Biochemist: What is the target, and where is the binder meant to sit?

Structural biologist: It is a DUF3617 family protein from Oxalobacteraceae. Our nanobody is modelled against a site made mostly of loops, with a few strand residues. All structures and outcomes here are computed, so experiments might show something different.

Biochemist: The target sequence is: MQKILGLLLGATALLSLAYAKDNIGWTWEYKPFKGAYLIYSGELGEQEAPTQNDRKLAIEVTGKLARDMFDSMSPDFKPTCSNEKGDRDRRKGNLYCTYHIGEEYRCFIGLNLRTGKSIGAASC

The starting nanobody, numbered sequentially rather than by an antibody scheme, is: QLQLVESGGGLVQAGGSLRLSCTASGSSALMGWFRQGPGKEREFVAYITKKKGTTYYADSVKGRFTISRDNAKNTLYLQMNSLKSEDTAVYYCAARGFSPSYWSVWGKGTRVTVSS

Computed backbone of the complex, before any changes:
Amino acid sequence: MQKILGLLLGATALLSLAYAKDNIGWTWEYKPFKGAYLIYSGELGEQEAPTQNDRKLAIEVTGKLARDMFDSMSPDFKPTCSNEKGDRDRRKGNLYCTYHIGEEYRCFIGLNLRTGKSIGAASC
Amino acid sequence: QLQLVESGGGLVQAGGSLRLSCTASGSSALMGWFRQGPGKEREFVAYITKKKGTTYYADSVKGRFTISRDNAKNTLYLQMNSLKSEDTAVYYCAARGFSPSYWSVWGKGTRVTVSS
Repeated sequence: MQKILGLLLGATALLSLAYAKDNIGWTWEYKPFKGAYLIYSGELGEQEAPTQNDRKLAIEVTGKLARDMFDSMSPDFKPTCSNEKGDRDRRKGNLYCTYHIGEEYRCFIGLNLRTGKSIGAASC
Repeated sequence: QLQLVESGGGLVQAGGSLRLSCTASGSSALMGWFRQGPGKEREFVAYITKKKGTTYYADSVKGRFTISRDNAKNTLYLQMNSLKSEDTAVYYCAARGFSPSYWSVWGKGTRVTVSS
């Protein structure tokens, strides 16, 4: 019983240390992020000005937020948008992120502003 | 995954003309040409949009090169006129959607040599 208790205490300490390392720099406050957005109608790549009945949001996220999103969305998705060697994609539902060599992370978030529903915002 | 195959490269005299083609296995919002000369970085040449056919050219080729596309055939063209030795390069077809906002699909290239 003492040996099992010692092993449980050691395992708990290791899990706590791993958790603390994963959360280094975490804050409960909002953080600014880098990105760009588009409000549009139609399809990305053929987009037009939004209308009363068709109004969508596409957000391109870059920088630390994109990297954090990418890291949270394992595993990698195939096939990739890019045919360049070393490029990686990740997808979770309508969320899509890319990694381009040189640590260029981008993530794409879409919303239908008429319905509030998640939509795709990547267009390979 | 979109596939791009260039053709039409070759040897041409300075002042001459050459037309490059790129056959795509599908369509993309933007298609373009890049080139890489001996000992140089890959550089932008031109792009064209799918729907409106809006074009943009590097300053070094304006007035000499014309980009066009045939959407029915999924084919991109580069008409190169008044060729100079400085135009000697491997020419690459490239494509991008709107997102990601970078050139994400590349052909293997076709070589153009301009002799003086």

How does p.Ser101Tyr, in the binder's CDR3 loop, fare?

Structural biologist: It scores below the start, which remains our reference, the best design so far. Ser101 hydrogen-bonds to target Glu60 and Arg106. Tyrosine may be too bulky there, though the variant cannot be placed reliably.

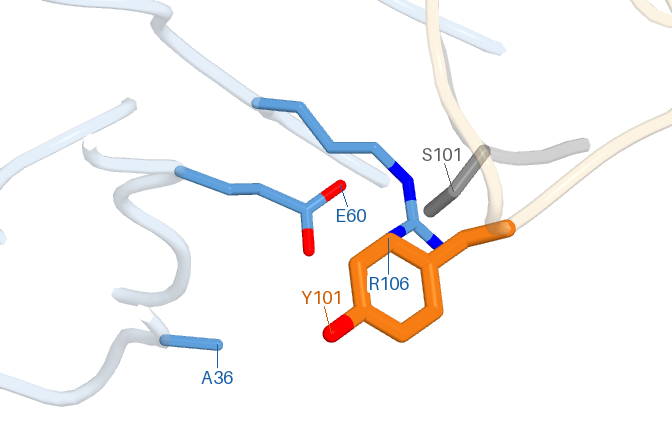
Mutation p.Ser101Tyr overlaid on the reference pose near target Glu60 and Arg106, with the old side chain gray, the new orange and target residues blue. The close-ups each come from a single predicted structure, whose polar contacts are dashed; a bond that most other predictions lack is treated as absent in the text.

Biochemist: And p.Ser104Asp, further along that loop?

Structural biologist: Predicted affinity is lower. Ser104 rests against target Ser82, and its backbone hydrogen-bonds to Ser82 and Asn83. The variant's pose is uncertain, but a carboxylate may be hard to accommodate so close to that loop.

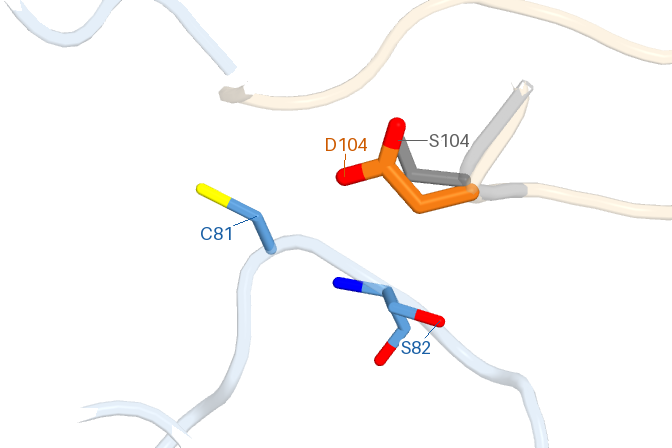
Mutation p.Ser104Asp overlaid on the reference pose beside target Cys81 and Ser82.

Biochemist: What about p.Lys51His in CDR2?

Structural biologist: It comes out behind in the prediction, without a dependable pose. Lys51 lies against target Glu46 and forms a salt bridge with Glu48. Histidine, shorter and mostly neutral, probably suits this acidic patch less well.

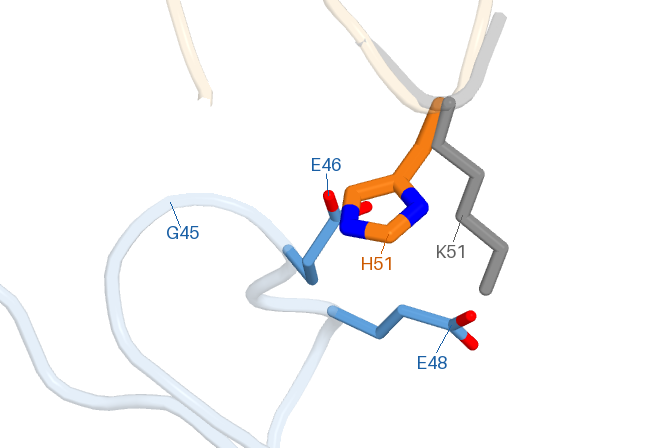
Mutation p.Lys51His overlaid on the reference pose near target Glu46 and Glu48.

Biochemist: What does p.Val105Ser do at the end of CDR3?

Structural biologist: It is computed to be unfavorable. Val105 leans on target Asn83, and serine offers less nonpolar surface for that contact. This is an inference, since the variant has no trustworthy placement.

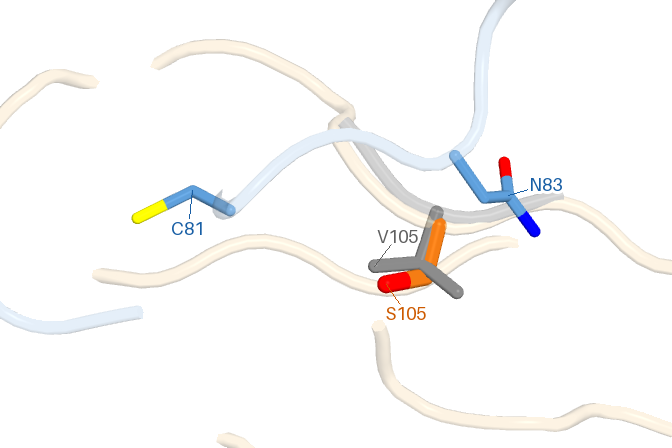
Mutation p.Val105Ser overlaid on the reference pose near target Cys81 and Asn83.

Biochemist: And p.Ser28Phe in CDR1?

Structural biologist: It scores above the start and becomes the reference. Either residue only grazes target Cys124, so direct contact doesn't explain the gain. Elsewhere, binder Leu2 settles against target Cys81 and Ser82, and binder Ser104 hydrogen-bonds to the Cys81 backbone, while binder Gln1 lets go of Ser82 and Asn83. The benefit may be indirect.

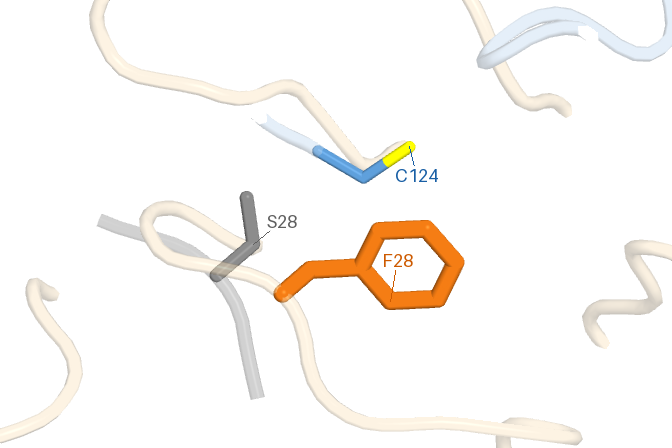
Mutation p.Ser28Phe near target Cys124.

Biochemist: With Phe28 kept, how does p.Phe98Ser in CDR3 do?

Structural biologist: Predicted affinity is lower. Phe98 touches target Leu38, Leu44, Gly45 and Gln47. Serine keeps only Leu44 and adds hydrogen bonds to target Ser123, which apparently cannot replace the ring's packing.

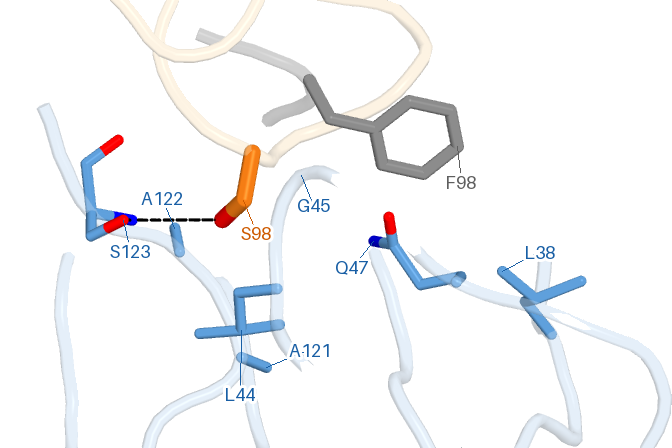
Mutation p.Phe98Ser among target Leu38, Leu44, Gln47 and Ser123.

Biochemist: And next door, p.Ser99Ile?

Structural biologist: It is inferior by the score. Ser99 contacts target Phe108 and Ala122 and hydrogen-bonds to the backbones of Ala121 and Ser123. Isoleucine retains only Phe108, and binder Tyr102 shifts its contacts. The branched side chain may hold the loop away from the target backbone.

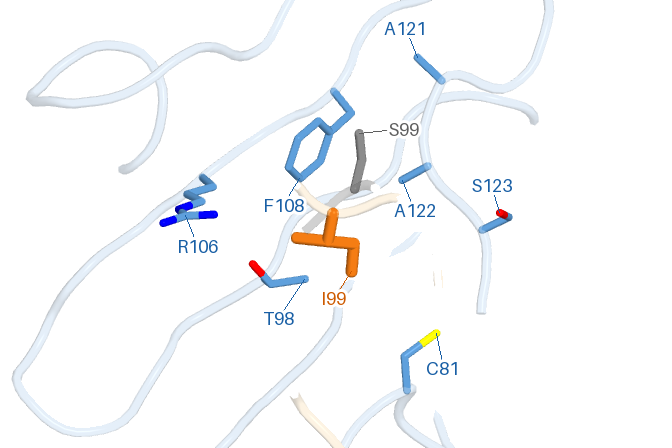
Mutation p.Ser99Ile near target Phe108, Ala121, Ala122 and Ser123.

Biochemist: What happens with p.Val105Asn?

Structural biologist: It scores far below the reference. Valine's contact with target Asn83 gives way to an uncertain pose. Taken with the serine variant, this suggests a preference for a nonpolar side chain, even against a polar partner.

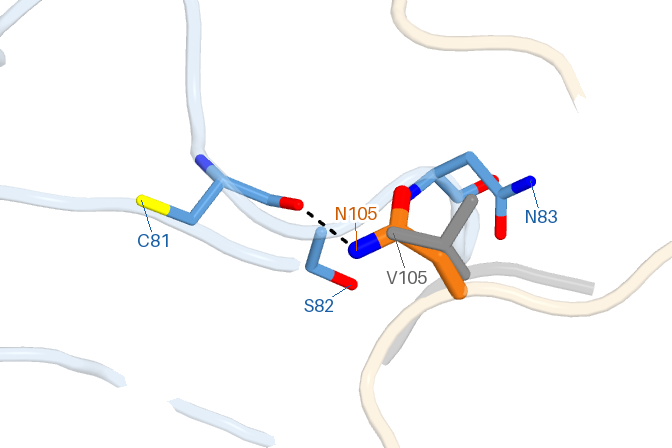
Mutation p.Val105Asn beside target Cys81, Ser82 and Asn83.

Biochemist: How about p.Arg96Gly, early in CDR3?

Structural biologist: Predicted affinity is higher, so Gly96 is carried forward. Arginine just brushes target Cys124, and glycine just brushes Ser123. However, binder Phe98 trades its packing against target Leu38, Gly45 and Gln47 for Phe108 and Ala122, and its backbone hydrogen-bonds to Gln47. Removing the long side chain may let the loop reseat.

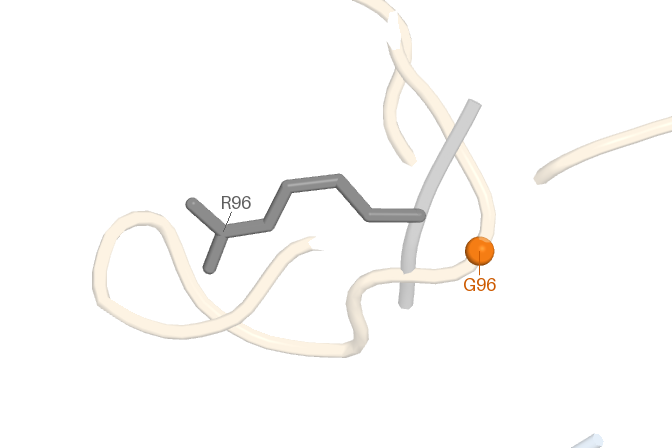
Mutation p.Arg96Gly, with no target residue close enough to draw.

Biochemist: On that background, what does p.Phe98Tyr give?

Structural biologist: It comes out behind in the prediction. Tyrosine keeps target Phe108, Ala122 and Gln47 and adds Leu44, but loses a backbone hydrogen bond with Gly45. Making room for the hydroxyl may displace the main chain.

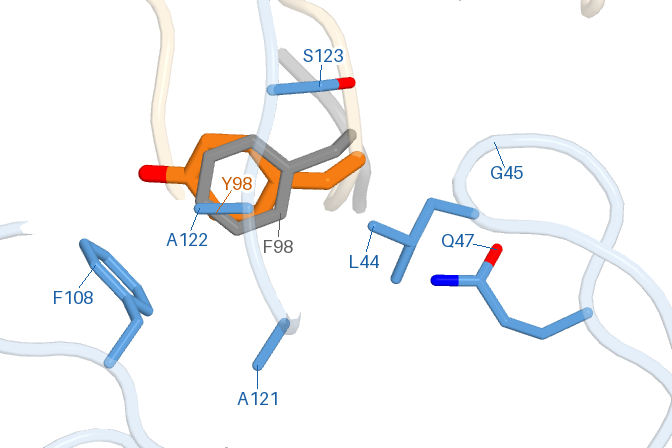
Mutation p.Phe98Tyr among target Leu44, Gly45, Phe108 and Ala122.

Biochemist: And p.Lys52His in CDR2?

Structural biologist: It scores about level, so Lys52 stays. A salt bridge with target Glu48 is exchanged for packing and a backbone hydrogen bond to Glu46, which plausibly compensate.

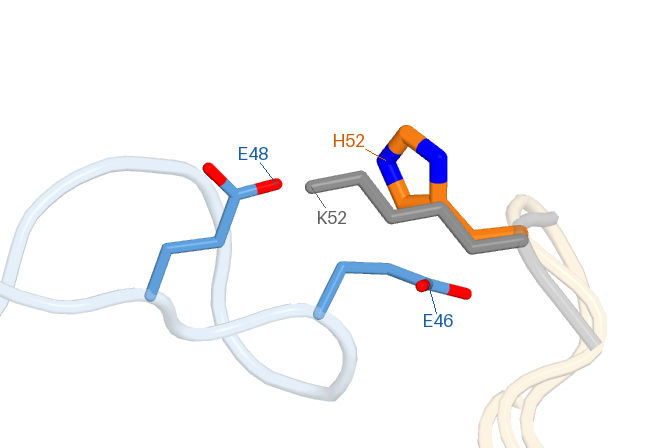
Mutation p.Lys52His near target Glu46 and Glu48.

Biochemist: What about p.Gly96Ala?

Structural biologist: It is computed to be favorable and joins the reference. Glycine hardly reaches target Ser123, and alanine has no consistent partner. Yet binder Leu30 now meets target Gly45, and binder Tyr102 gains packing and a hydrogen bond with target Glu60. Alanine may steady the loop without arginine's bulk.

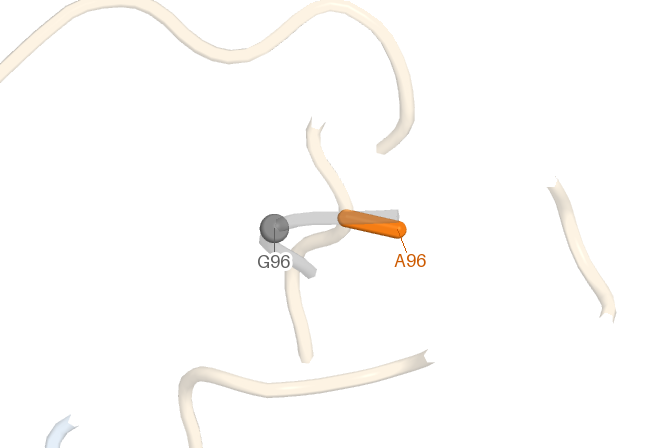
Mutation p.Gly96Ala, with no target residue near enough to show.

Biochemist: With Ala96 in place, how does p.Phe98Ser fare?

Structural biologist: It scores below the reference. Serine still touches target Leu44, Ala122 and Ser123, but loses Phe108 and the backbone bond with Gly45. Binder Tyr102 also leaves target Glu60. Serine seems too small to span this surface.

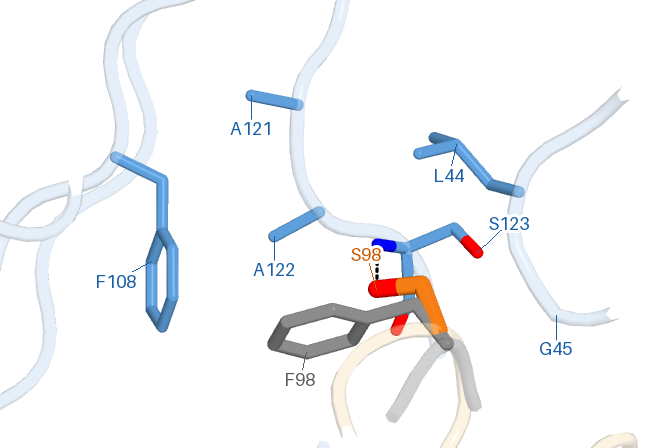
Mutation p.Phe98Ser near target Leu44, Gly45, Phe108 and Ser123.

Biochemist: And p.Tyr102Ile, in the middle of CDR3?

Structural biologist: Predicted affinity is much lower. Isoleucine stays against target Arg106 and Phe108 but loses both packing and hydrogen bonding with Glu60. Binder Leu30, Gly97 and Phe98 lose contacts too, suggesting that the ring supports the wider interface.

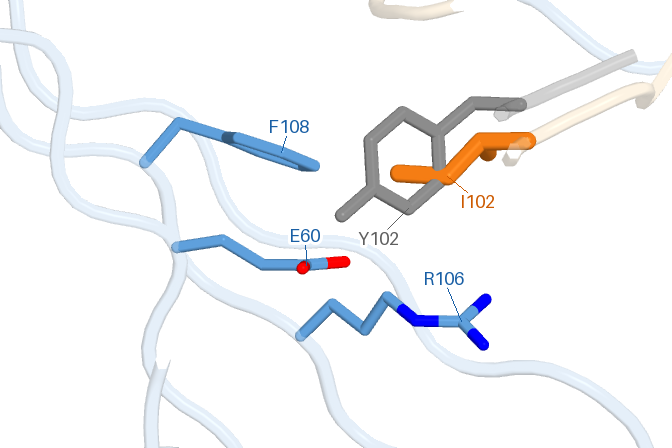
Mutation p.Tyr102Ile against target Glu60, Arg106 and Phe108.

Biochemist: What does p.Phe98Tyr do on this reference?

Structural biologist: The prediction is roughly a tie, and Phe98 stays. The pose differs, though. Tyrosine leaves target Leu44 and Phe108 for a patch including Cys81, Asp89 and Tyr96, hydrogen-bonding to Asp89 and the Cys81 backbone. These new partners may offset those lost.

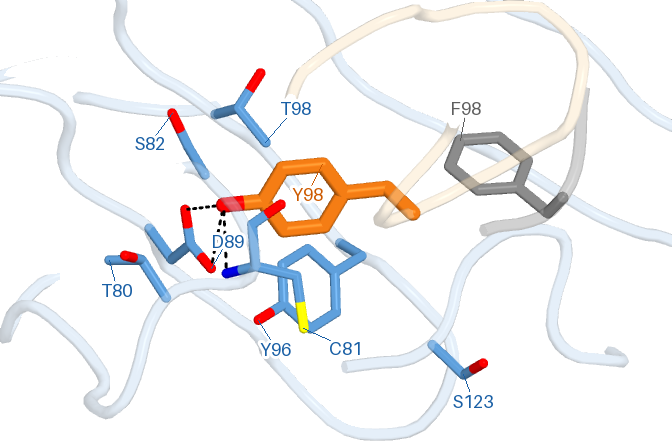
Mutation p.Phe98Tyr near target Cys81, Asp89 and Tyr96, with the old binder overlaid on the new pose.

Biochemist: How about p.Thr49Tyr in CDR2?

Structural biologist: It is far inferior by the score. Threonine only skims target Gly45 and Glu46, and tyrosine finds no stable contact. Amid other shifts, binder Leu30 and Phe98 lose their hold on Gly45, and binder Tyr102 its hydrogen bond to target Glu60. The large ring may disturb neighboring loops.

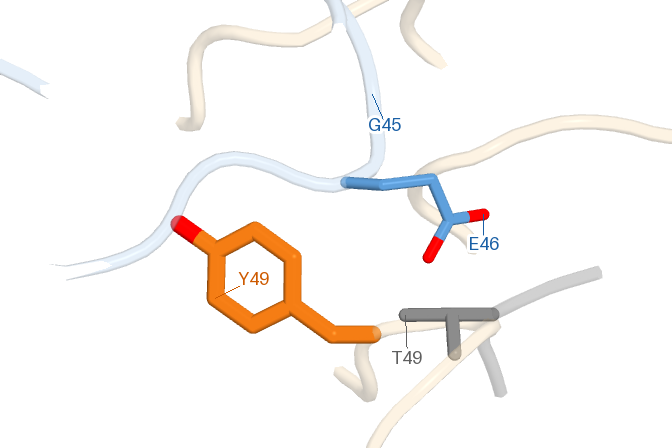
Mutation p.Thr49Tyr near target Gly45 and Glu46.

Biochemist: And p.Tyr102Phe?

Structural biologist: Predicted affinity is about unchanged, so Tyr102 stays. Phenylalanine loses the hydrogen bond to target Glu60 but still lies against Glu60, Arg106 and Phe108. Set beside isoleucine, this suggests that the ring matters more than the hydroxyl.

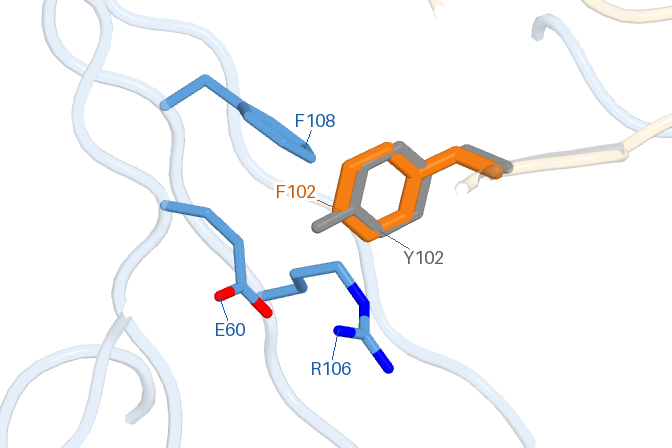
Mutation p.Tyr102Phe against target Glu60, Arg106 and Phe108.

Biochemist: Which design is best overall?

Structural biologist: The one carrying p.Ser28Phe and p.Arg96Ala, which scores far above the start and has a confidently modelled interface. Its sequence is: QLQLVESGGGLVQAGGSLRLSCTASGSFALMGWFRQGPGKEREFVAYITKKKGTTYYADSVKGRFTISRDNAKNTLYLQMNSLKSEDTAVYYCAAAGFSPSYWSVWGKGTRVTVSS

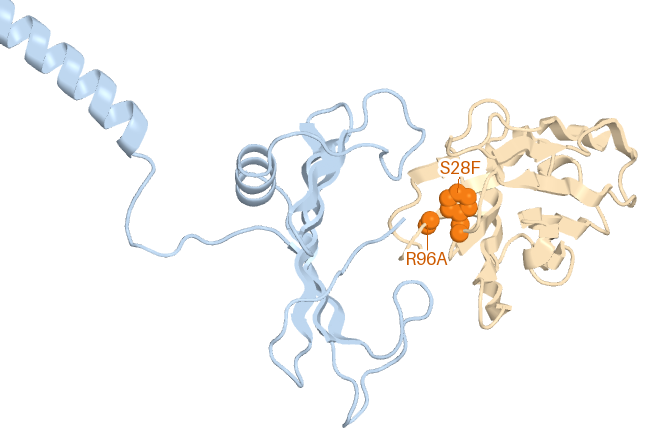
The final complex, with the target pale blue, the binder pale orange and side chains that differ from the start as orange spheres.

Biochemist: So what does this target want from a binder?

Structural biologist: The predictions favor two aromatic rings in CDR3: Phe98 against target Leu44, Phe108 and Ala122, and tyrosine or phenylalanine at 102 against target Glu60, Arg106 and Phe108. Binder Ser104 and Val105 suit the target loop around Asn83. Facing the acidic loop, lysine is preferred at binder position 51, where it ends up paired with target Glu43, while 52 tolerates histidine. Binder Phe28 and a small residue at 96, preferably alanine, appear to help indirectly.

They disfavor losing either ring, polar replacements at 105, aspartate at 104 and bulk at 49. Bulk at 99 and 101 is also disfavored, at least in the earlier poses where those serines meet the target.